# Redesigning a minibinder against HpaR

The starting design was a 92-residue helical minibinder, modelled with its fourth helix lying against HpaR, the homoprotocatechuate degradation operon regulator from Rhodobacterales.

Target sequence: MQDRNALAGLKPMNRTLPILLARARETLLYYWRPKLTEIGFTEQQWRVMRVVAENDRIDISSLTEATAMHMPSVTRILQVLEESGMVERKRDLRDSRRSWVRATQKAHDLMAECVEASNQIYGEIEQRFKPEKMEQLLDLLHEFSDLRPRDR

Starting binder sequence: SKLERLEREYEVFKDARERRGEISREELREAGRRVLAAYREIRPEIAARREARIAAGDPDDEEQEQDLFGDLRLLVVQAIRDEQKKAREAAQ

Structure prediction before any mutation:
Amino acid sequence: MQDRNALAGLKPMNRTLPILLARARETLLYYWRPKLTEIGFTEQQWRVMRVVAENDRIDISSLTEATAMHMPSVTRILQVLEESGMVERKRDLRDSRRSWVRATQKAHDLMAECVEASNQIYGEIEQRFKPEKMEQLLDLLHEFSDLRPRDR
Amino acid sequence: SKLERLEREYEVFKDARERRGEISREELREAGRRVLAAYREIRPEIAARREARIAAGDPDDEEQEQDLFGDLRLLVVQAIRDEQKKAREAAQ
Repeated sequence: MQDRNALAGLKPMNRTLPILLARARETLLYYWRPKLTEIGFTEQQWRVMRVVAENDRIDISSLTEATAMHMPSVTRILQVLEESGMVERKRDLRDSRRSWVRATQKAHDLMAECVEASNQIYGEIEQRFKPEKMEQLLDLLHEFSDLRPRDR
Repeated sequence: SKLERLEREYEVFKDARERRGEISREELREAGRRVLAAYREIRPEIAARREARIAAGDPDDEEQEQDLFGDLRLLVVQAIRDEQKKAREAAQ
């Protein structure tokens, strides 16, 4: 019966990137959920804030690319981050048609609070997934991500 | 309705936050707890409505959905944390 089934020509879902990436993301969220809940952040909100804070300033287009999110989602999250005091918009002094997003001191202080939690989380992961494997995984994911052209 | 209750509680919380010197920290925390409790009561309904809109083919660009829980939780938790920090610094 399966020899006439189109599924016979496809990889099992548990050996495909879509399901494996989704499961890996859920694993990371399992470790981060207690801290994210404590500070009131979703993972997407945290991701946006982290990328903004890691750049001195960043425009929305670059932020959208760096977070791997859709523009409407990034825009909505920036509004909430701004209302909570985590980010601010700055107009480019040399080109008023451009605006930049920058993390506030409140955001940096909150991230400083999270350093110990981050270290504990990665320490727990390293008990079951050794650091050299993590570095290999990160390198491969980075390399795979470069398959996509930046401008589509 | 449960949605009307959530909207009412959120407006109460926003008003309390803007009147910050006029109410106690405990009153602000209680207003925030009421927002989160109201959200928990409607969360399954909101999730179901969002799934139905997506299944009906509503694109992300035309979406009317909002992640009420995530937005409300961030604002409430951070406002409470802000007031707790101000109280500790004033006591020093």

At the centre of the interface, binder L74 rested against target G40, F41, Q45 and V80, flanked by binder L75 and V77. Binder G70, R73, L74 and Q78 supplied hydrogen bonds, mostly to the target backbone from I39 to F41. Toward the edges, binder D71, R81 and D82 formed salt bridges with target R76, E113 and K106, respectively.

All structures and binding effects here were computed, and experiments would be needed to confirm them. Each mutant carried one or two swaps in the binder and was compared with the running best, initially the starting design.

1. V77N with Q78W was predicted to be deleterious. On helix 4, binder V77 had lain against target I39 and G40, while binder Q78 hydrogen-bonded to the backbone of target I39 and touched M86. The mutant could not be placed reliably. Asparagine may have spoiled a nonpolar contact, or tryptophan may have been too bulky, but their effects were not separated.

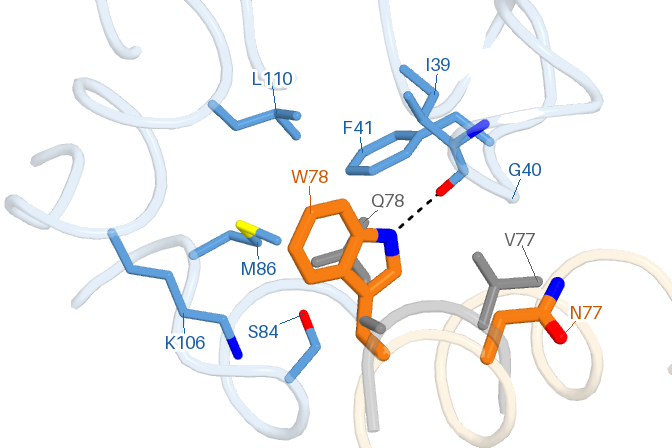
V77N and Q78W near target I39, G40 and M86, with old side chains in gray, new ones in orange and target residues in blue. Dashes in these pictures mark polar contacts in a single prediction; the discussion ignores those that don't recur across predictions.

2. The mutant carrying D67E and D82Y scored below the running best. Binder D67 had only grazed target R76, whereas binder D82, farther along helix 4, paired with target K106. No dependable binding arrangement emerged. Glutamate kept its site's negative charge and tyrosine did not, making the lost salt bridge a plausible but unproven cause.

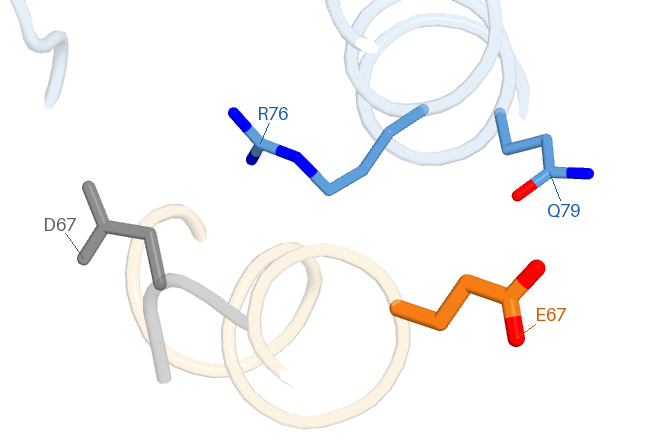
D67E laid onto the earlier design's pose, beside target R76 and Q79.

3. G32A was predicted to be neutral. This position on binder helix 2 made no lasting target contact as either glycine or alanine. Alanine generally favors helices more than glycine does, but that brought no evident gain, and the swap was not kept.

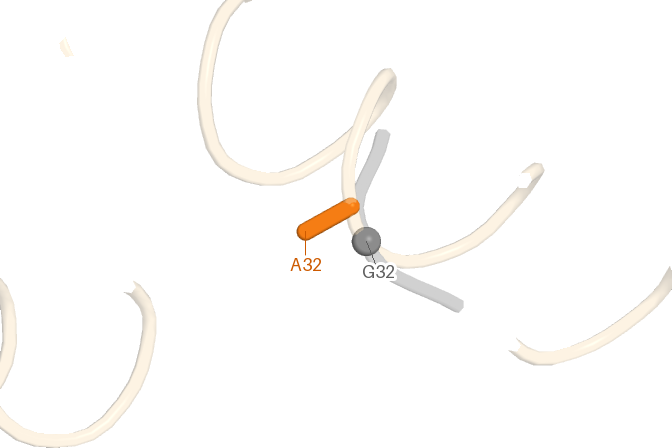
G32A, with no target residue close enough to be drawn.

4. Predicted affinity was lower with D67L and Q78R. The first swap removed an acid at the fringe of target R76. The second replaced the amide bonded to the backbone of target I39 with a longer, positive side chain. The modelled complex was uncertain, and either swap could have been responsible.

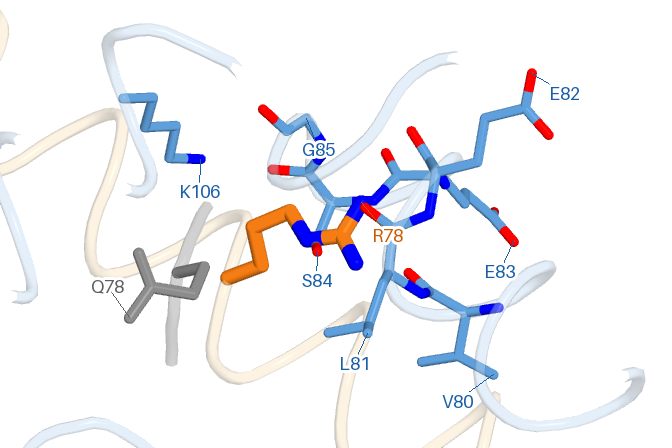
Q78R overlaid on the earlier design's pose, near target E83, S84 and K106.

5. Together, Y10K and R81H were expected to reduce affinity. Binder Y10, on helix 1, had just brushed target E83, and binder R81 had formed a salt bridge with target E113. Histidine, shorter and mostly uncharged, would be a poor substitute in that pair. With two swaps and no reliable placement, this remained an inference.

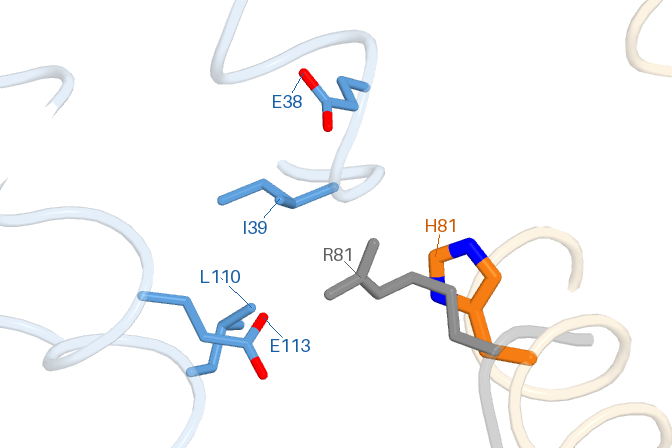
R81H with target E38, I39, L110 and E113.

6. R73M scored below the running best. Binder R73 had leaned on target G40 and hydrogen-bonded to the backbone of target F41, both in a loop. Methionine offered a long side chain without a hydrogen-bond donor, which may explain why no convincing complex was found.

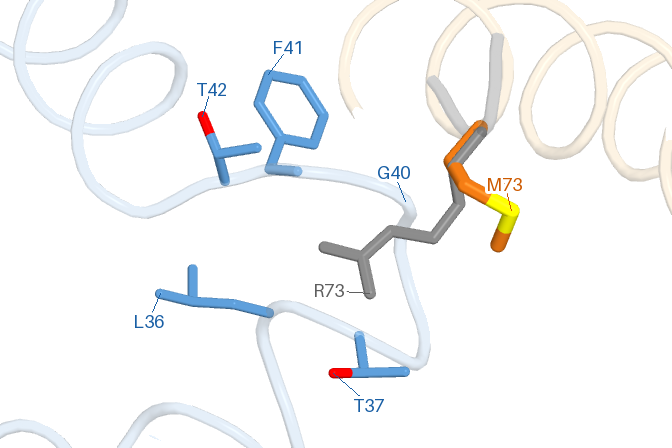
R73M beside target G40, F41 and T42.

7. On its own, D82M was predicted to be deleterious. It removed the binder carboxylate that had paired with target K106, and the binder's position became uncertain. Since the tyrosine in mutant 2 also lacked this charge, both results were consistent with a preference for an acid here.

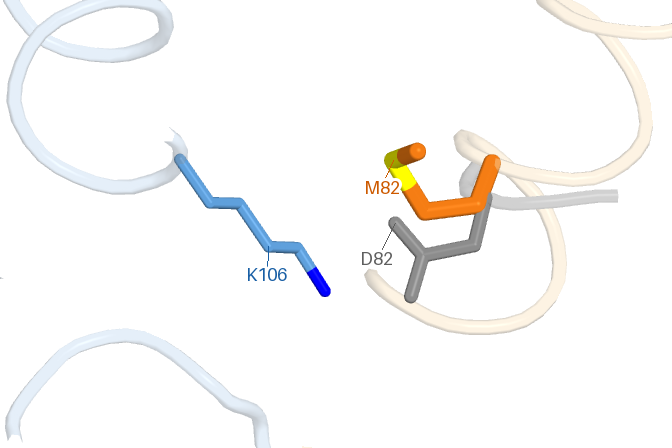
D82M and target K106.

8. Q78R alone gave lower predicted affinity, so this swap was unfavorable even without the D67L of mutant 4. Binder Q78 had reached the backbone of target I39, next to target M86. No trustworthy contacts could be assigned to arginine, but its length and charge may have been ill suited to a partly nonpolar site near target K106.

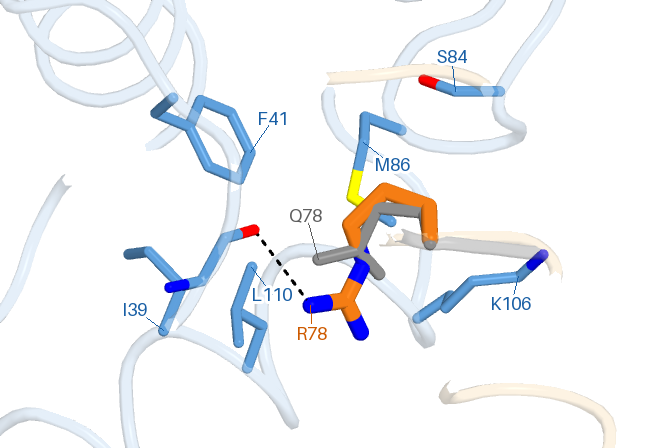
Q78R among target I39, F41, M86, K106 and L110.

9. Combining L75T with D82Y was expected to reduce affinity. Binder L75 had nestled against target V80, E83 and S84, a surface that the smaller, more polar threonine would probably cover less well. Tyrosine again removed the charge facing target K106. The mutant had no well-defined placement, and the cost of L75T itself remained unknown.

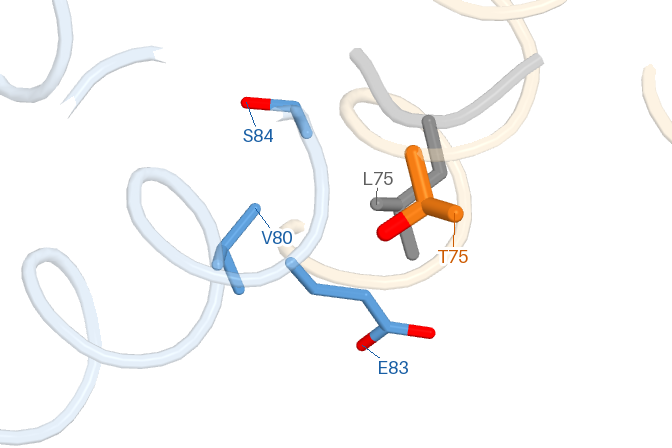
L75T laid onto the earlier design's pose, facing target V80, E83 and S84.

10. The single swap L74K was predicted to be deleterious. Binder L74 had sat among target G40, F41, Q45 and V80, with a hydrogen bond between its backbone and that of target G40. The mutant could not be positioned with confidence. Lysine could in principle keep a backbone bond, so the likelier problem was burying a charge against phenylalanine and valine.

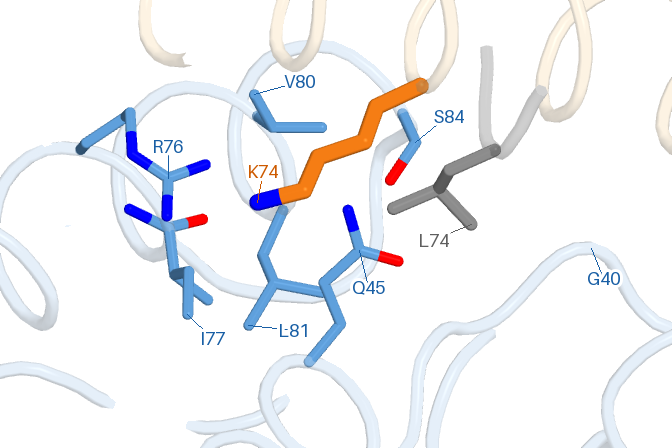
L74K overlaid on the earlier design's pose, near target G40, Q45 and V80.

11. With D71F and L74V, the binder scored below the running best. Binder D71 had paired with target R76 and touched V80, and phenylalanine could not preserve that salt bridge. Valine kept binder position 74 nonpolar, but with less reach and a weaker preference for helices. The predicted complex was too uncertain to distinguish these possible costs.

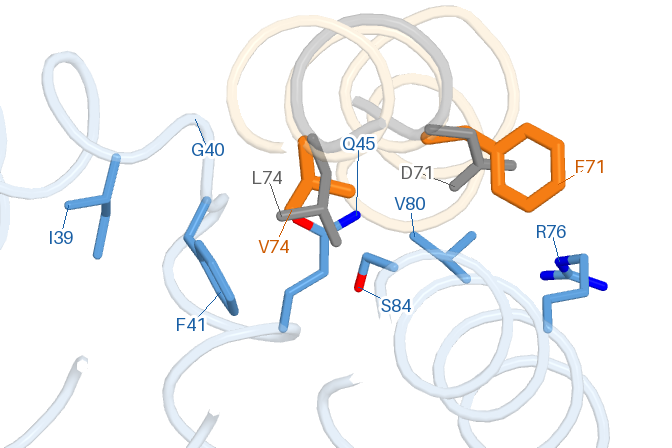
D71F and L74V with target F41, Q45, R76 and V80.

12. Predicted affinity was essentially unchanged by G70S. Binder G70 had made a backbone hydrogen bond to target Q45, whereas serine only skimmed target T42 and Q45. Elsewhere, binder E63 and Q64 gained backbone hydrogen bonds to target Q44 and S73, respectively, and binder Q66 met target I77. Gains and losses may have cancelled, and the starting design remained the running best.

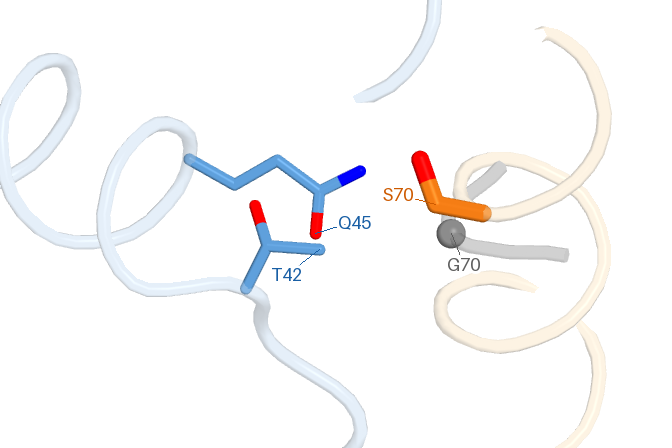
G70S beside target T42 and Q45.

13. Q64L with Q78H was expected to enhance affinity greatly. Binder H78 kept the hydrogen bond to the backbone of target I39 and the contact with M86, and also reached target F41 and L110. Binder position 64 had no persistent target contact before or after. The binder shifted: on helix 3, its I46 met target E83 and its R49 formed a salt bridge with the same residue, while its L74 stopped packing against target G40. Histidine's compact ring may have combined hydrogen bonding and packing where arginine and tryptophan were too large, although neither swap was tested alone. Both were carried into the new running best.

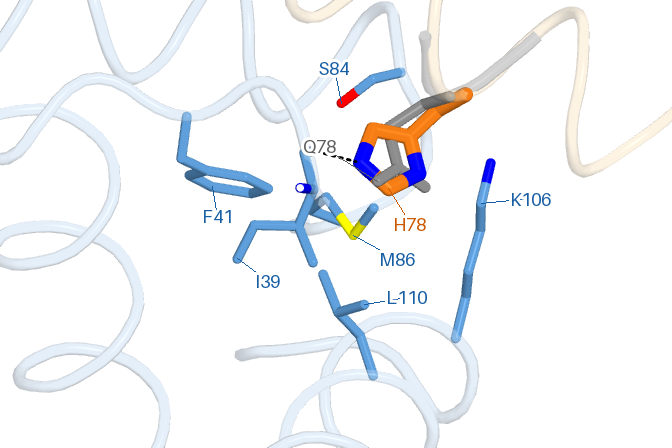
Q78H among target I39, F41, M86 and L110.

14. The mutant with D67P and L74K scored far below the running best. Before these swaps, binder D67 lay against target R76 in a salt bridge, and binder L74 contacted target F41, Q45 and V80. No credible complex was obtained afterward. Proline removed the acid and may have distorted helix 4, while lysine brought charge to a largely nonpolar patch.

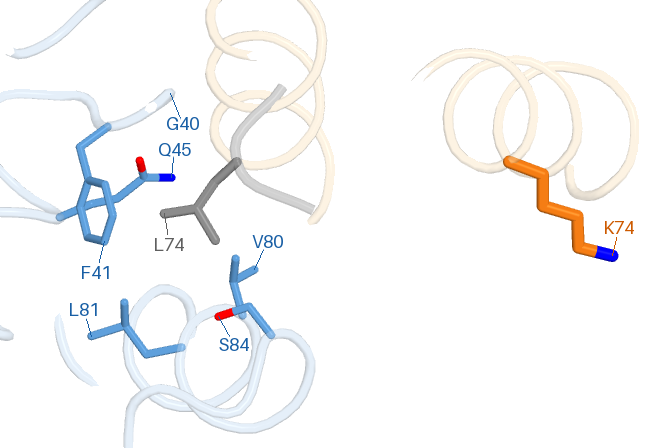
L74K from the double mutant, laid onto the earlier design's pose near target F41, Q45 and V80.

15. L74K alone, now in the binder containing L64 and H78, was predicted to be strongly deleterious. Replacing the leucine that faced target F41, Q45 and V80 again left the binder without a reliable placement. Proline was therefore unnecessary for a large loss, supporting the inference from mutant 10 that this site disfavored a buried charge.

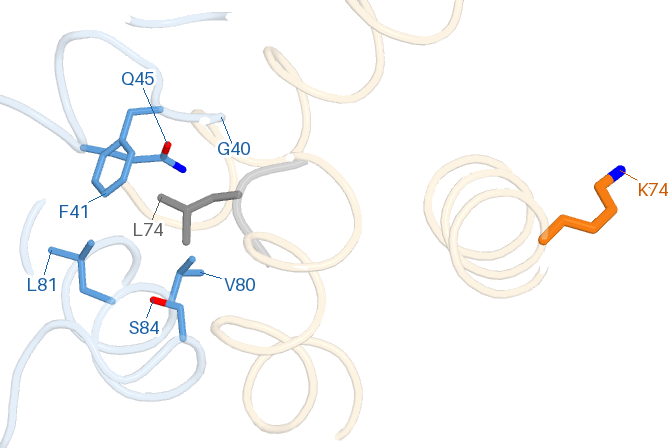
L74K alone, laid onto the earlier design's pose near target G40, F41, Q45 and V80.

16. G57A scored far above the running best and was kept. Neither glycine nor alanine at this binder loop position made steady contact with the target, although binder R50 on helix 3 newly rested against target V80. Alanine may have restricted the loop and helped position that helix, but the contacts alone did not explain so large a gain.

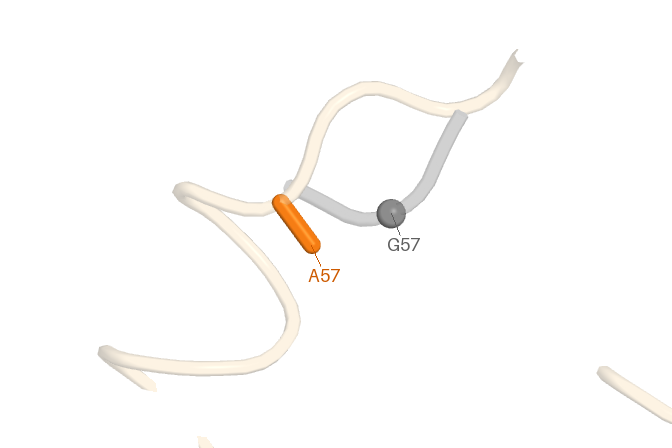
G57A, with no target residue near enough to appear.

The best design overall was mutant 16, which carried G57A, Q64L and Q78H and had a far higher predicted affinity than the starting design.

Final binder sequence: SKLERLEREYEVFKDARERRGEISREELREAGRRVLAAYREIRPEIAARREARIAAADPDDEELEQDLFGDLRLLVVHAIRDEQKKAREAAQ

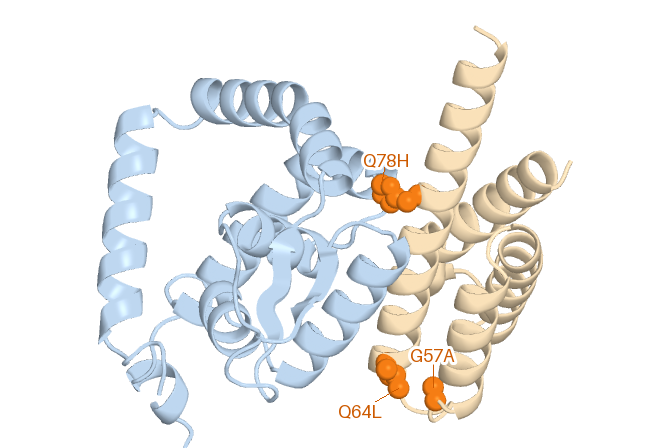
The whole final complex, with the target in pale blue, the binder in pale orange and the side chains introduced by G57A, Q64L and Q78H as orange spheres.

Against HpaR, the predictions favored a helix with a nonpolar centre: binder L74 against target F41 and Q45, binder L75 against target V80, and binder V77 against target I39 and G40. The target backbone from I39 to F41 was best served by hydrogen bonds from binder R73, the backbone of L74, and a compact side chain at position 78. Histidine, introduced together with L64, filled that role while also contacting target F41, M86 and L110.

Around this centre, the favored design matched charges, with binder D67 and D71 facing target R76, binder R81 facing target E113, and binder D82 facing target K106. Binder helix 3 widened the interface, setting I46, R49 and R50 against target E83 and binder R53 against target Q79. Away from the interface, alanine was preferred to glycine at binder position 57. The predictions argued against lysine at binder position 74, arginine at 78, and removing either the hydrogen-bond donor at 73 or the negative charge at 82.